A binder for this site on a PhoU family transcriptional regulator from Campylobacterales faces a mixed chemical surface: a cluster of arginines and lysines, with acidic residues among them, adjoins a nonpolar stretch of helix and a loop.

Target sequence: MLPRYENKLNEIRTQLSHLVASIISANGETLKAFESNQNDLYESARAHLKGIQADANSIDNEVIKTLALYGPEAEELRLLVAFLKMTNELDRVGENMKKYNNRIQELCRSECDITIMTPSIIQLQKTTLNALVYIHNYLESMTTSDAEELFRKVSVEESKNDDLFSIIEKDLLNLISESHELSADYVKVLSTLRKLERTGDRTVNIAALLLYAQQGGELNFHA

Starting minibinder, 64 residues: DDDDDDDDDDDDDRRDRERRKKLLVKLLKVLLPYLIRMIEEGADPKRIMSRKKEIIPVIEFFAR

Backbone model:
């Protein structure tokens, strides 16, 4: 393999790692804003998400240029395809985090009391943060890391995410059935927290892509 | 305000389809000429079929 080809693959991997790090910063600072009830922290958390779509598009273009210059070799094709799919997943994760951040800020300022759900919301958000951190750590040490271990760790966090969301959903549906006055607010809480559930699903897709890149096999995703 | 309704999942699906279509076009513009060049340069038919088997699933994935 040409040194310039290997260098290009590492540059793209680094750009992806920086994209994930930006989302981790937004996620972590949103959690801190929620835990501390500090309204000012929501805006600074959202700032980390600026330019994610443009960065994802730039990575896509670099992948296509790399394929055009060096051609598709089996292992490099898998890696570059995984990277193209990851930019789509990360763009959607960034958008979900932006929507979650904005909506949870609004809910915390409203008359809707979500205090009873606060511990569950904190744990739900932590599952998405943990999965992203595992992905980032894998990208930082990809040549020495085990993609099966990454997939297992991310899948555990997604399973926790699903369980927590299921519990919160049942509680919210009960609250909706008991109060006509607050039912729209509780529907908005449910819709907001579904952004975190969707993020969990996408982190599993990303881990599966990295597993595909390392081992080959079929490209399969949950929608 | 985009936050006012529950169309987020439909917008997300449409956004994903549009992104996949754009990537599919870009991939075809690179991968198909690569296969054509292999044929023109007289590559072993088994190598051509091997590359086809690697490329087809990628195209199918982005075409979904």
């Amino acid at each position: 393999m040409l040194p310039r080809y290997e260098n290009k693959l590492n540059e793209i991997r680094t750009q992806l790692s920086h994209l994930v790090a930006s989302i981790i910063s937004a996620n972590g600072e949103t959690l801190k804003a929620f835990e501390s009830n500090q309204n000012d922290l929501y805006e600074s958390a959202r700032a980390h998400l600026k330019g994610i779509q443009a960065d994802a598009n730039s990575i896509d273009n670099e992948v296509i240029k790399t394929l055009a210059l060096y051609g598709p070799e089996a292992e490099e094709l898998r890696l570059l395809v995984a990277f193209l799919k990851m930019t789509n997943e990360l763009d959607r994760v960034g958008e979900n985090m932006k929507k979650y951040n904005n909506r949870i800020q609004e809910l915390c300022r409203s008359e809707c009391d979500i205090t009873i759900m606060t511990p569950s919301i904190i744990q739900l958000q932590k599952t998405t943060l943990n999965a992203l951190v595992y992905i980032h750590n894998y990208l930082e040490s990809m040549t020495t890391s085990d993609a099966e271990e990454l997939f297992r760790k991310v899948s555990v966090e997604e399973s926790k995410n699903d369980d927590l969301f299921s519990i919160i959903e049942k509680d919210l549906l009960n609250l909706i059935s008991e109060s006509h006055e607050l039912s729209a607010d509780y529907v908005k809480v449910l819709s907001t927290l579904r952004k975190l559930e969707r993020t969990g699903d996408r982190t599993v897709n990303i881990a599966a892509l990295l597993l595909y890149a390392q081992q080959g096999g079929e490209l399969n995703f949950h929608a | 305000d985009d936050d006012d309704d529950d169309d987020d999942d439909d917008d997300d699906d449409r956004r994903d389809r549009e992104r996949r279509k754009k990537l599919l076009v870009k991939l075809l513009k690179v991968l198909l000429p690569y296969l054509i060049r292999m044929i023109e340069e007289g590559a072993d038919p088994k190598r051509i079929m091997s590359r086809k088997k690697e490329i087809i699933p990628v195209i199918e994935f982005f075409a979904r």

The binder's first helix runs from the charged cluster across the nonpolar stretch, while its second helix lays Val58, Phe61 and Phe62 against the target around Val81, Leu84 and Lys85. All structures here are predicted, and every verdict on binding comes from scoring those models rather than from measurement. Each mutant is built on, and compared with, the best design so far, called the incumbent.

The first mutant combines D12L and Y34Q in the first helix. Binder Asp12 forms salt bridges with target Arg92 and Lys99, and binder Tyr34 rests on the target loop at Gly71 and Pro72. The mutant ranks higher and becomes the incumbent. Leu12 lies against target Arg92, which gains a salt bridge from binder Asp13, and Gln34 hydrogen-bonds to the target backbone at Leu67 and Ala68. Leucine may suit the arginine's hydrocarbon stem, and an amide the exposed backbone, but their contributions cannot be separated.

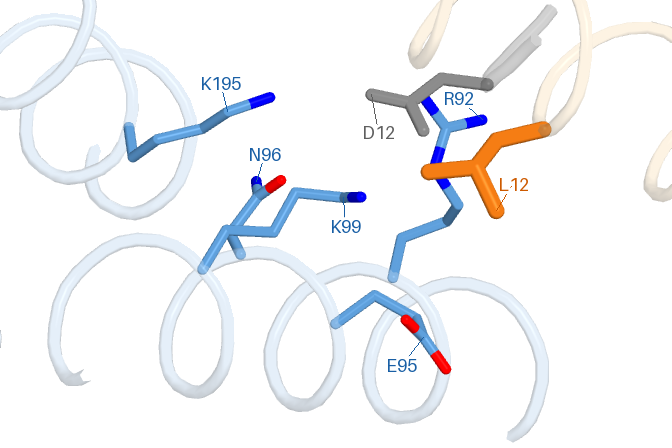
D12L, with the old side chain gray, the new one orange, and target Arg92, Glu95, Asn96, Lys99 and Lys195 blue. The close-ups each come from a single predicted structure, whose polar contacts are dashed; the text counts only contacts that most of the models share.

D16E lengthens an acid one turn further along. In the incumbent, Asp16 leans on target Arg92 and pairs with its charge. This mutant is expected to be a stronger binder, and the mutation is kept. Glu16 bridges both Arg92 and Arg202 of the target and hydrogen-bonds to Asn88. The added reach probably outweighs the cost of approaching target Glu89.

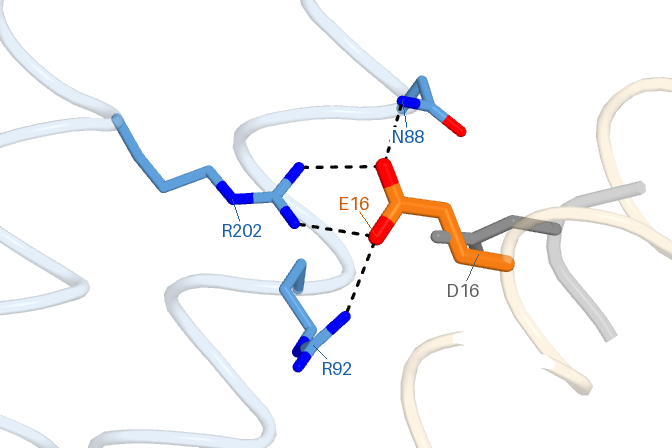
D16E beside target Asn88, Arg92 and Arg202.

D9W and R51V alter both helices. Binder Asp9 pairs with target Arg92, Lys195 and Arg198, whereas binder Arg51 only grazes the target loop from Gly71 to Glu73. The mutant ranks far lower and is dropped. It cannot be placed reliably, so its contacts are unknown. Putting a bulky neutral ring where an acid meets the basic cluster is a plausible cause, though R51V may contribute.

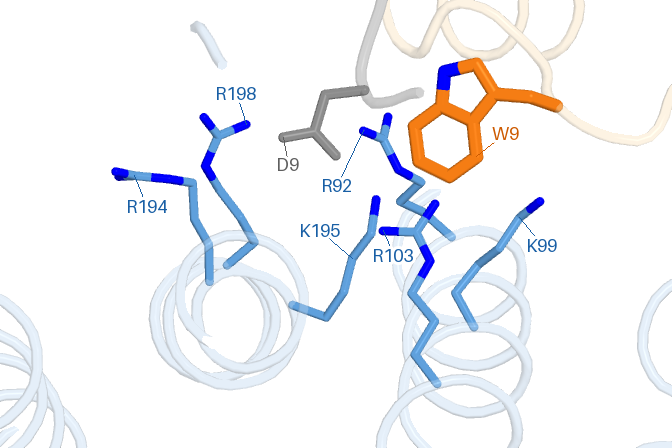
D9W laid onto the earlier design's pose, near target Arg92, Lys195 and Arg198.

The next mutant carries D6E and L23N. Binder Asp6 has no lasting partner, and Leu23, midway along the first helix, sits against target Asp60. The pair comes out far behind in the prediction. No dependable binding pose emerges. Because D6E is conservative, suspicion falls on asparagine, which offers less nonpolar surface than leucine and favors helices less.

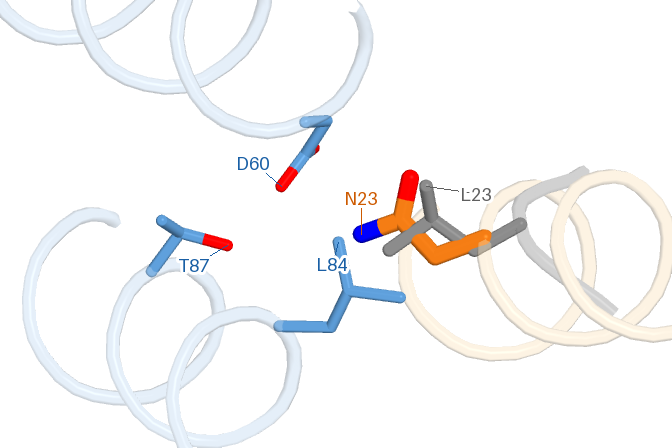
L23N superimposed on the earlier pose, with target Asp60, Leu84 and Thr87.

L23H replaces the same leucine, now alongside R47S, which removes a second-helix arginine paired with target Glu73. The result is a much poorer predicted binder. Its placement is again uncertain. Both polar replacements are consistent with a need for nonpolar packing at binder position 23, although neither is tested alone.

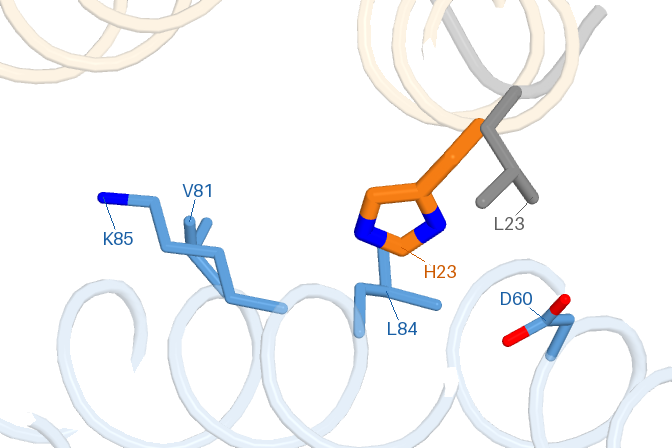
L23H overlaid on the earlier pose, with target Asp60, Val81, Leu84 and Lys85.

Q34S comes with R64Q. Binder Gln34 hydrogen-bonds to the backbone of target Leu67, and the binder's terminal Arg64 has no consistent contact at this stage. The mutant ranks lower, so the incumbent stays. Neither new residue holds on to the target, and binder Asp8 loses its salt bridges to target Arg103 and Lys195. Serine is probably too short to reach the backbone, which may explain part of the drop.

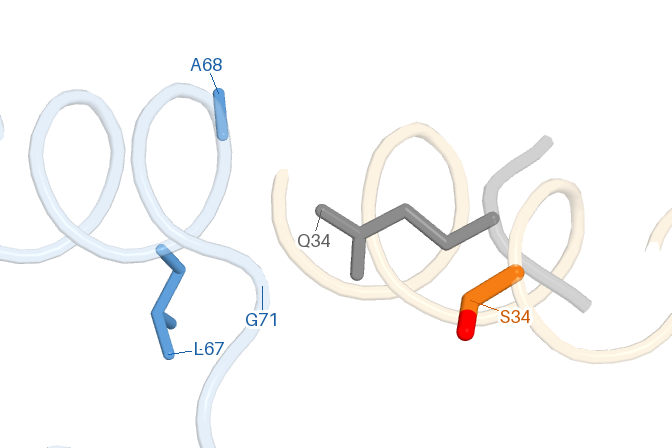
Q34S near target Leu67, Ala68 and Gly71.

E16D and Q34K change the glutamate that engages target Asn88, Arg92 and Arg202, and the glutamine bonded to target Leu67. This combination is expected to be a much weaker binder. Asp16 retains Arg92 but loses Asn88 and Arg202, and sits near the like charge of target Asp91. Lys34 bonds to the backbone of target Ala68 instead. Undoing D16E likely accounts for some of the loss, with the lysine's share unknown.

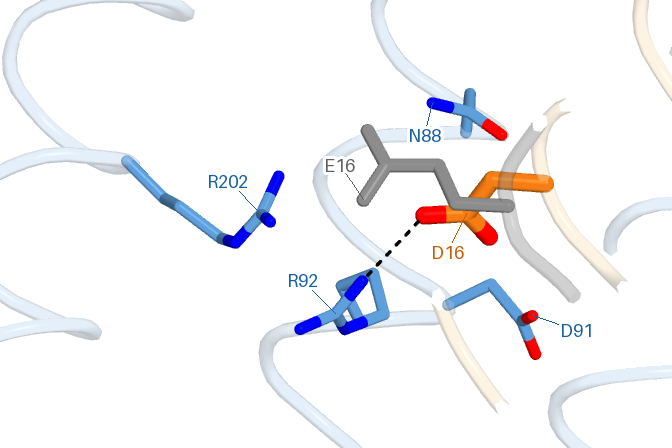
E16D among target Asn88, Asp91, Arg92 and Arg202.

E54H acts on the second helix, where Glu54 hydrogen-bonds to the backbone of target Ala74 and touches Leu77. The ranking is essentially unchanged, and the mutation is not kept. His54 preserves both interactions and also rests against Ala74, suggesting that this position does not require a negative charge.

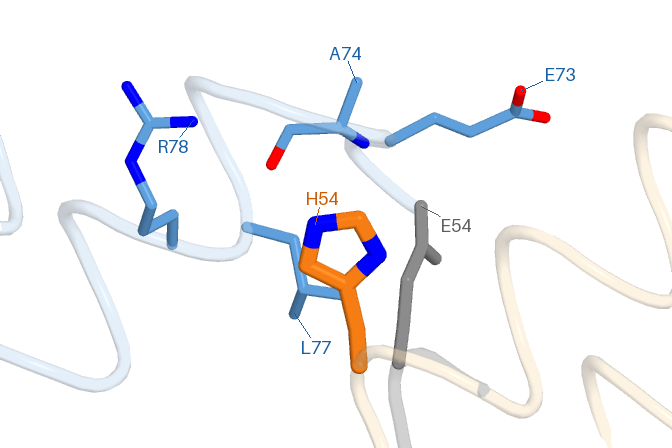
E54H with target Glu73, Ala74, Leu77 and Arg78.

E16Q and E54K remove the acid paired with target Arg92 and Arg202 and reverse the charge beside target Ala74. In the prediction, this mutant comes out far behind. Gln16 hydrogen-bonds to target Asn88 and Asp91 but forms no salt bridge, while Lys54 touches target Ala74 and Leu77 without the backbone bond. Glutamine has glutamate's length, so charge probably matters at position 16, though E54K could also be costly.

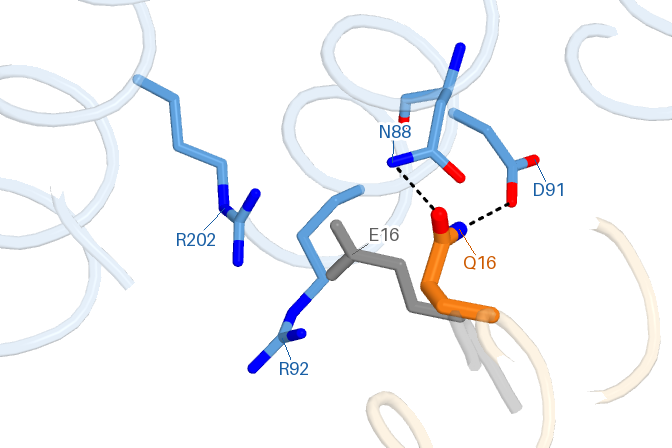
E16Q facing target Asn88, Asp91, Arg92 and Arg202.

D6P and R20K both fall in the first helix. Asp6, near its start, has no stable target contact, and Arg20 lies against target Asn88. The mutant is a better predicted binder, and both mutations carry forward. Pro6 just brushes target Ser191, Lys20 stays against Asn88, and binder Arg19 loses a hydrogen bond to target Thr87. These contacts do not explain the gain.

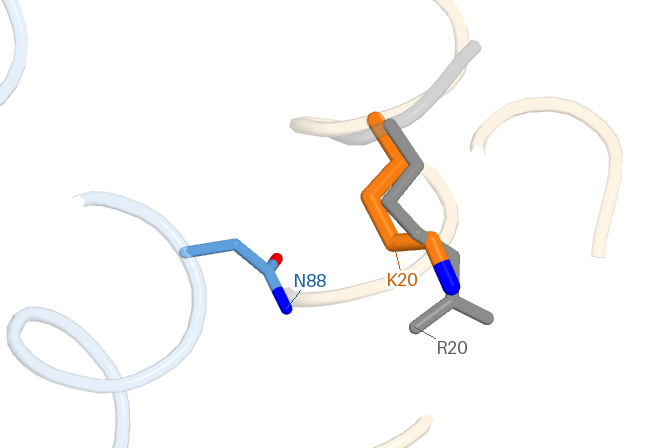
R20K next to target Asn88.

R17E reverses the charge of a first-helix residue that makes no sustained contact with the target. It comes out ahead in the prediction and joins the incumbent. Glu17 has no partner either, but binder Asp3 gains a backbone hydrogen bond with target Arg103, and binder Asp4 a salt bridge with target Lys188. The benefit may be indirect, with a more negative helix better suited to the basic cluster.

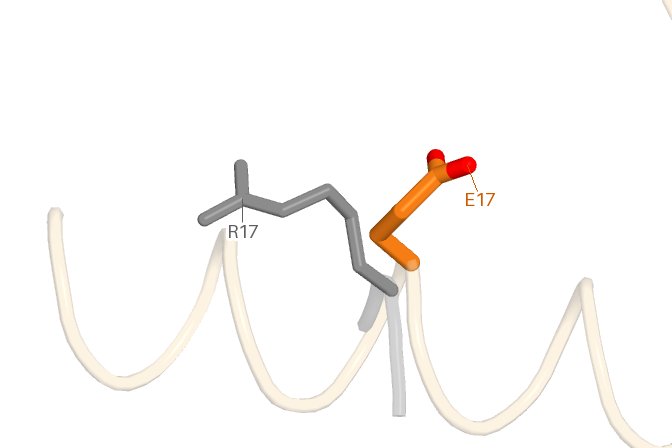
R17E, with no target residue close enough to be drawn.

Q34N shortens the amide side chain that bonds to the backbone of target Leu67. A weaker binder is expected, and Gln34 stays. Asn34 makes no steady contact. Since the functional group is the same and nothing else is mutated, glutamine's extra reach appears to be what matters.

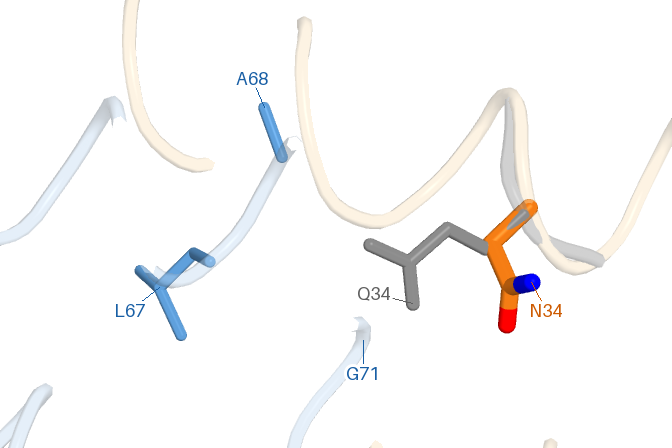
Q34N beside target Leu67, Ala68 and Gly71.

L12A and K46A trim two side chains. Binder Leu12 lies against target Arg92, Glu95 and Lys99, while Lys46 in the second helix has no regular partner. The mutant ranks about level with the incumbent, which is retained. Ala12 touches only Arg92, and Ala46 remains out of contact, so leucine's wider packing seems to add little here.

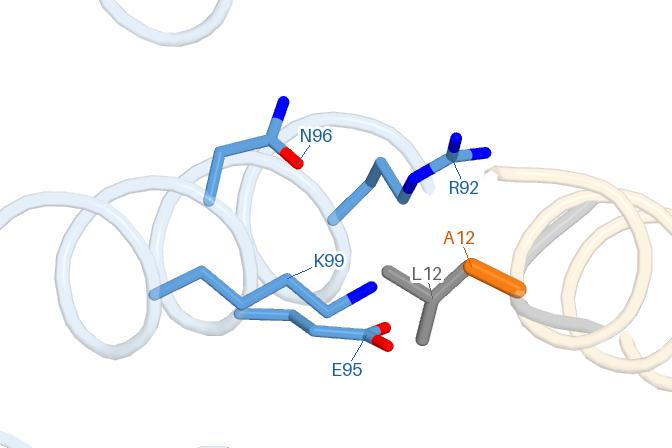
L12A with target Arg92, Glu95, Asn96 and Lys99.

K52A removes another second-helix lysine with no persistent target contact. Predicted binding is about the same, and the mutation is not adopted. Ala52 also stays clear of the target, which probably explains the tolerance, although binder Asp3 loses its salt bridge to target Lys99.

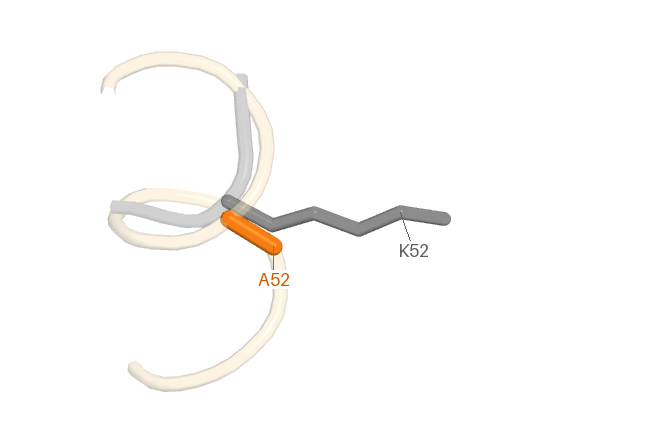
K52A, with no target residue near enough to show.

L12A is then paired with R64Q. Leu12 contacts target Arg92, Glu95 and Lys99 as before, and in this incumbent Arg64 forms a salt bridge with target Glu218. The mutant is a poorer predicted binder. Ala12 again keeps only Arg92, and Gln64 merely skims target Lys85. Given that L12A is tolerated alongside K46A, the lost terminal salt bridge is the likelier cause.

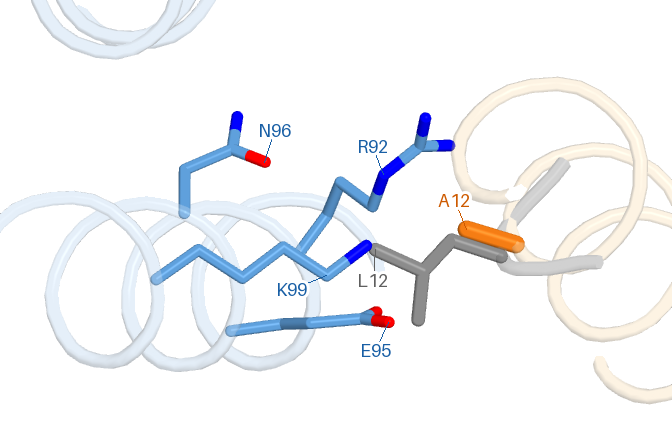
L12A in this mutant, near target Arg92, Glu95, Asn96 and Lys99.

R64Q alone replaces the arginine paired with target Glu218. It ranks lower and is discarded. Gln64 makes only glancing contact with target Lys85, Leu219 and Phe221, and distant binder Asp3 lets go of target Lys99 and Arg103. This mutation is therefore enough to incur a penalty, plausibly because a neutral amide cannot replace the charge pair.

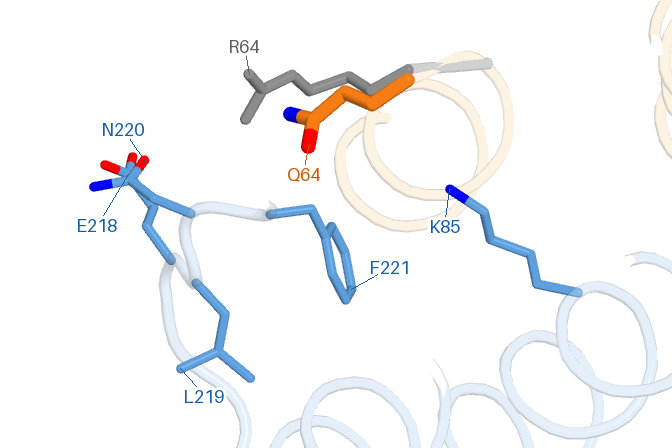
R64Q near target Lys85, Glu218, Leu219, Asn220 and Phe221.

The best design overall carries D6P, D12L, D16E, R17E, R20K and Y34Q. It ranks far higher than the starting design, and its interface is predicted with confidence.

Final sequence: DDDDDPDDDDDLDRREEERKKKLLVKLLKVLLPQLIRMIEEGADPKRIMSRKKEIIPVIEFFAR

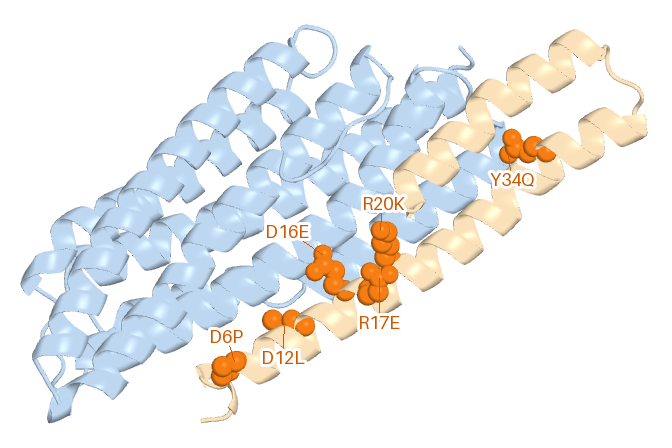
The final complex, with the target pale blue, the binder pale orange and side chains that differ from the start as orange spheres.

The predictions favor an acidic N-terminal region facing the target's basic cluster, with binder Asp3, Asp4, Asp8, Asp9 and Asp13 supplying salt bridges. Glutamate is preferred at binder position 16, apparently combining the length and charge to engage target Arg92 and Arg202, and it outranks arginine at position 17 without direct contact. Further along, the models favor Gln34 for reaching the backbone of target Leu67, and Arg64 opposite target Glu218.

Between these, binder Arg19 pairs with target Asp60, and binder Leu23, Leu27, Val30, Leu31, Val58, Phe61 and Phe62 provide nonpolar packing, though among them only Leu23 is probed. Alanine appears tolerated at binder positions 12, 46 and 52, as does histidine at 54. The predictions argue against shortening Glu16 or Gln34 and against replacing Arg64 with glutamine. On the less certain evidence of paired mutations, they also disfavor removing the charge at position 9 or 16 and placing a polar side chain at 23.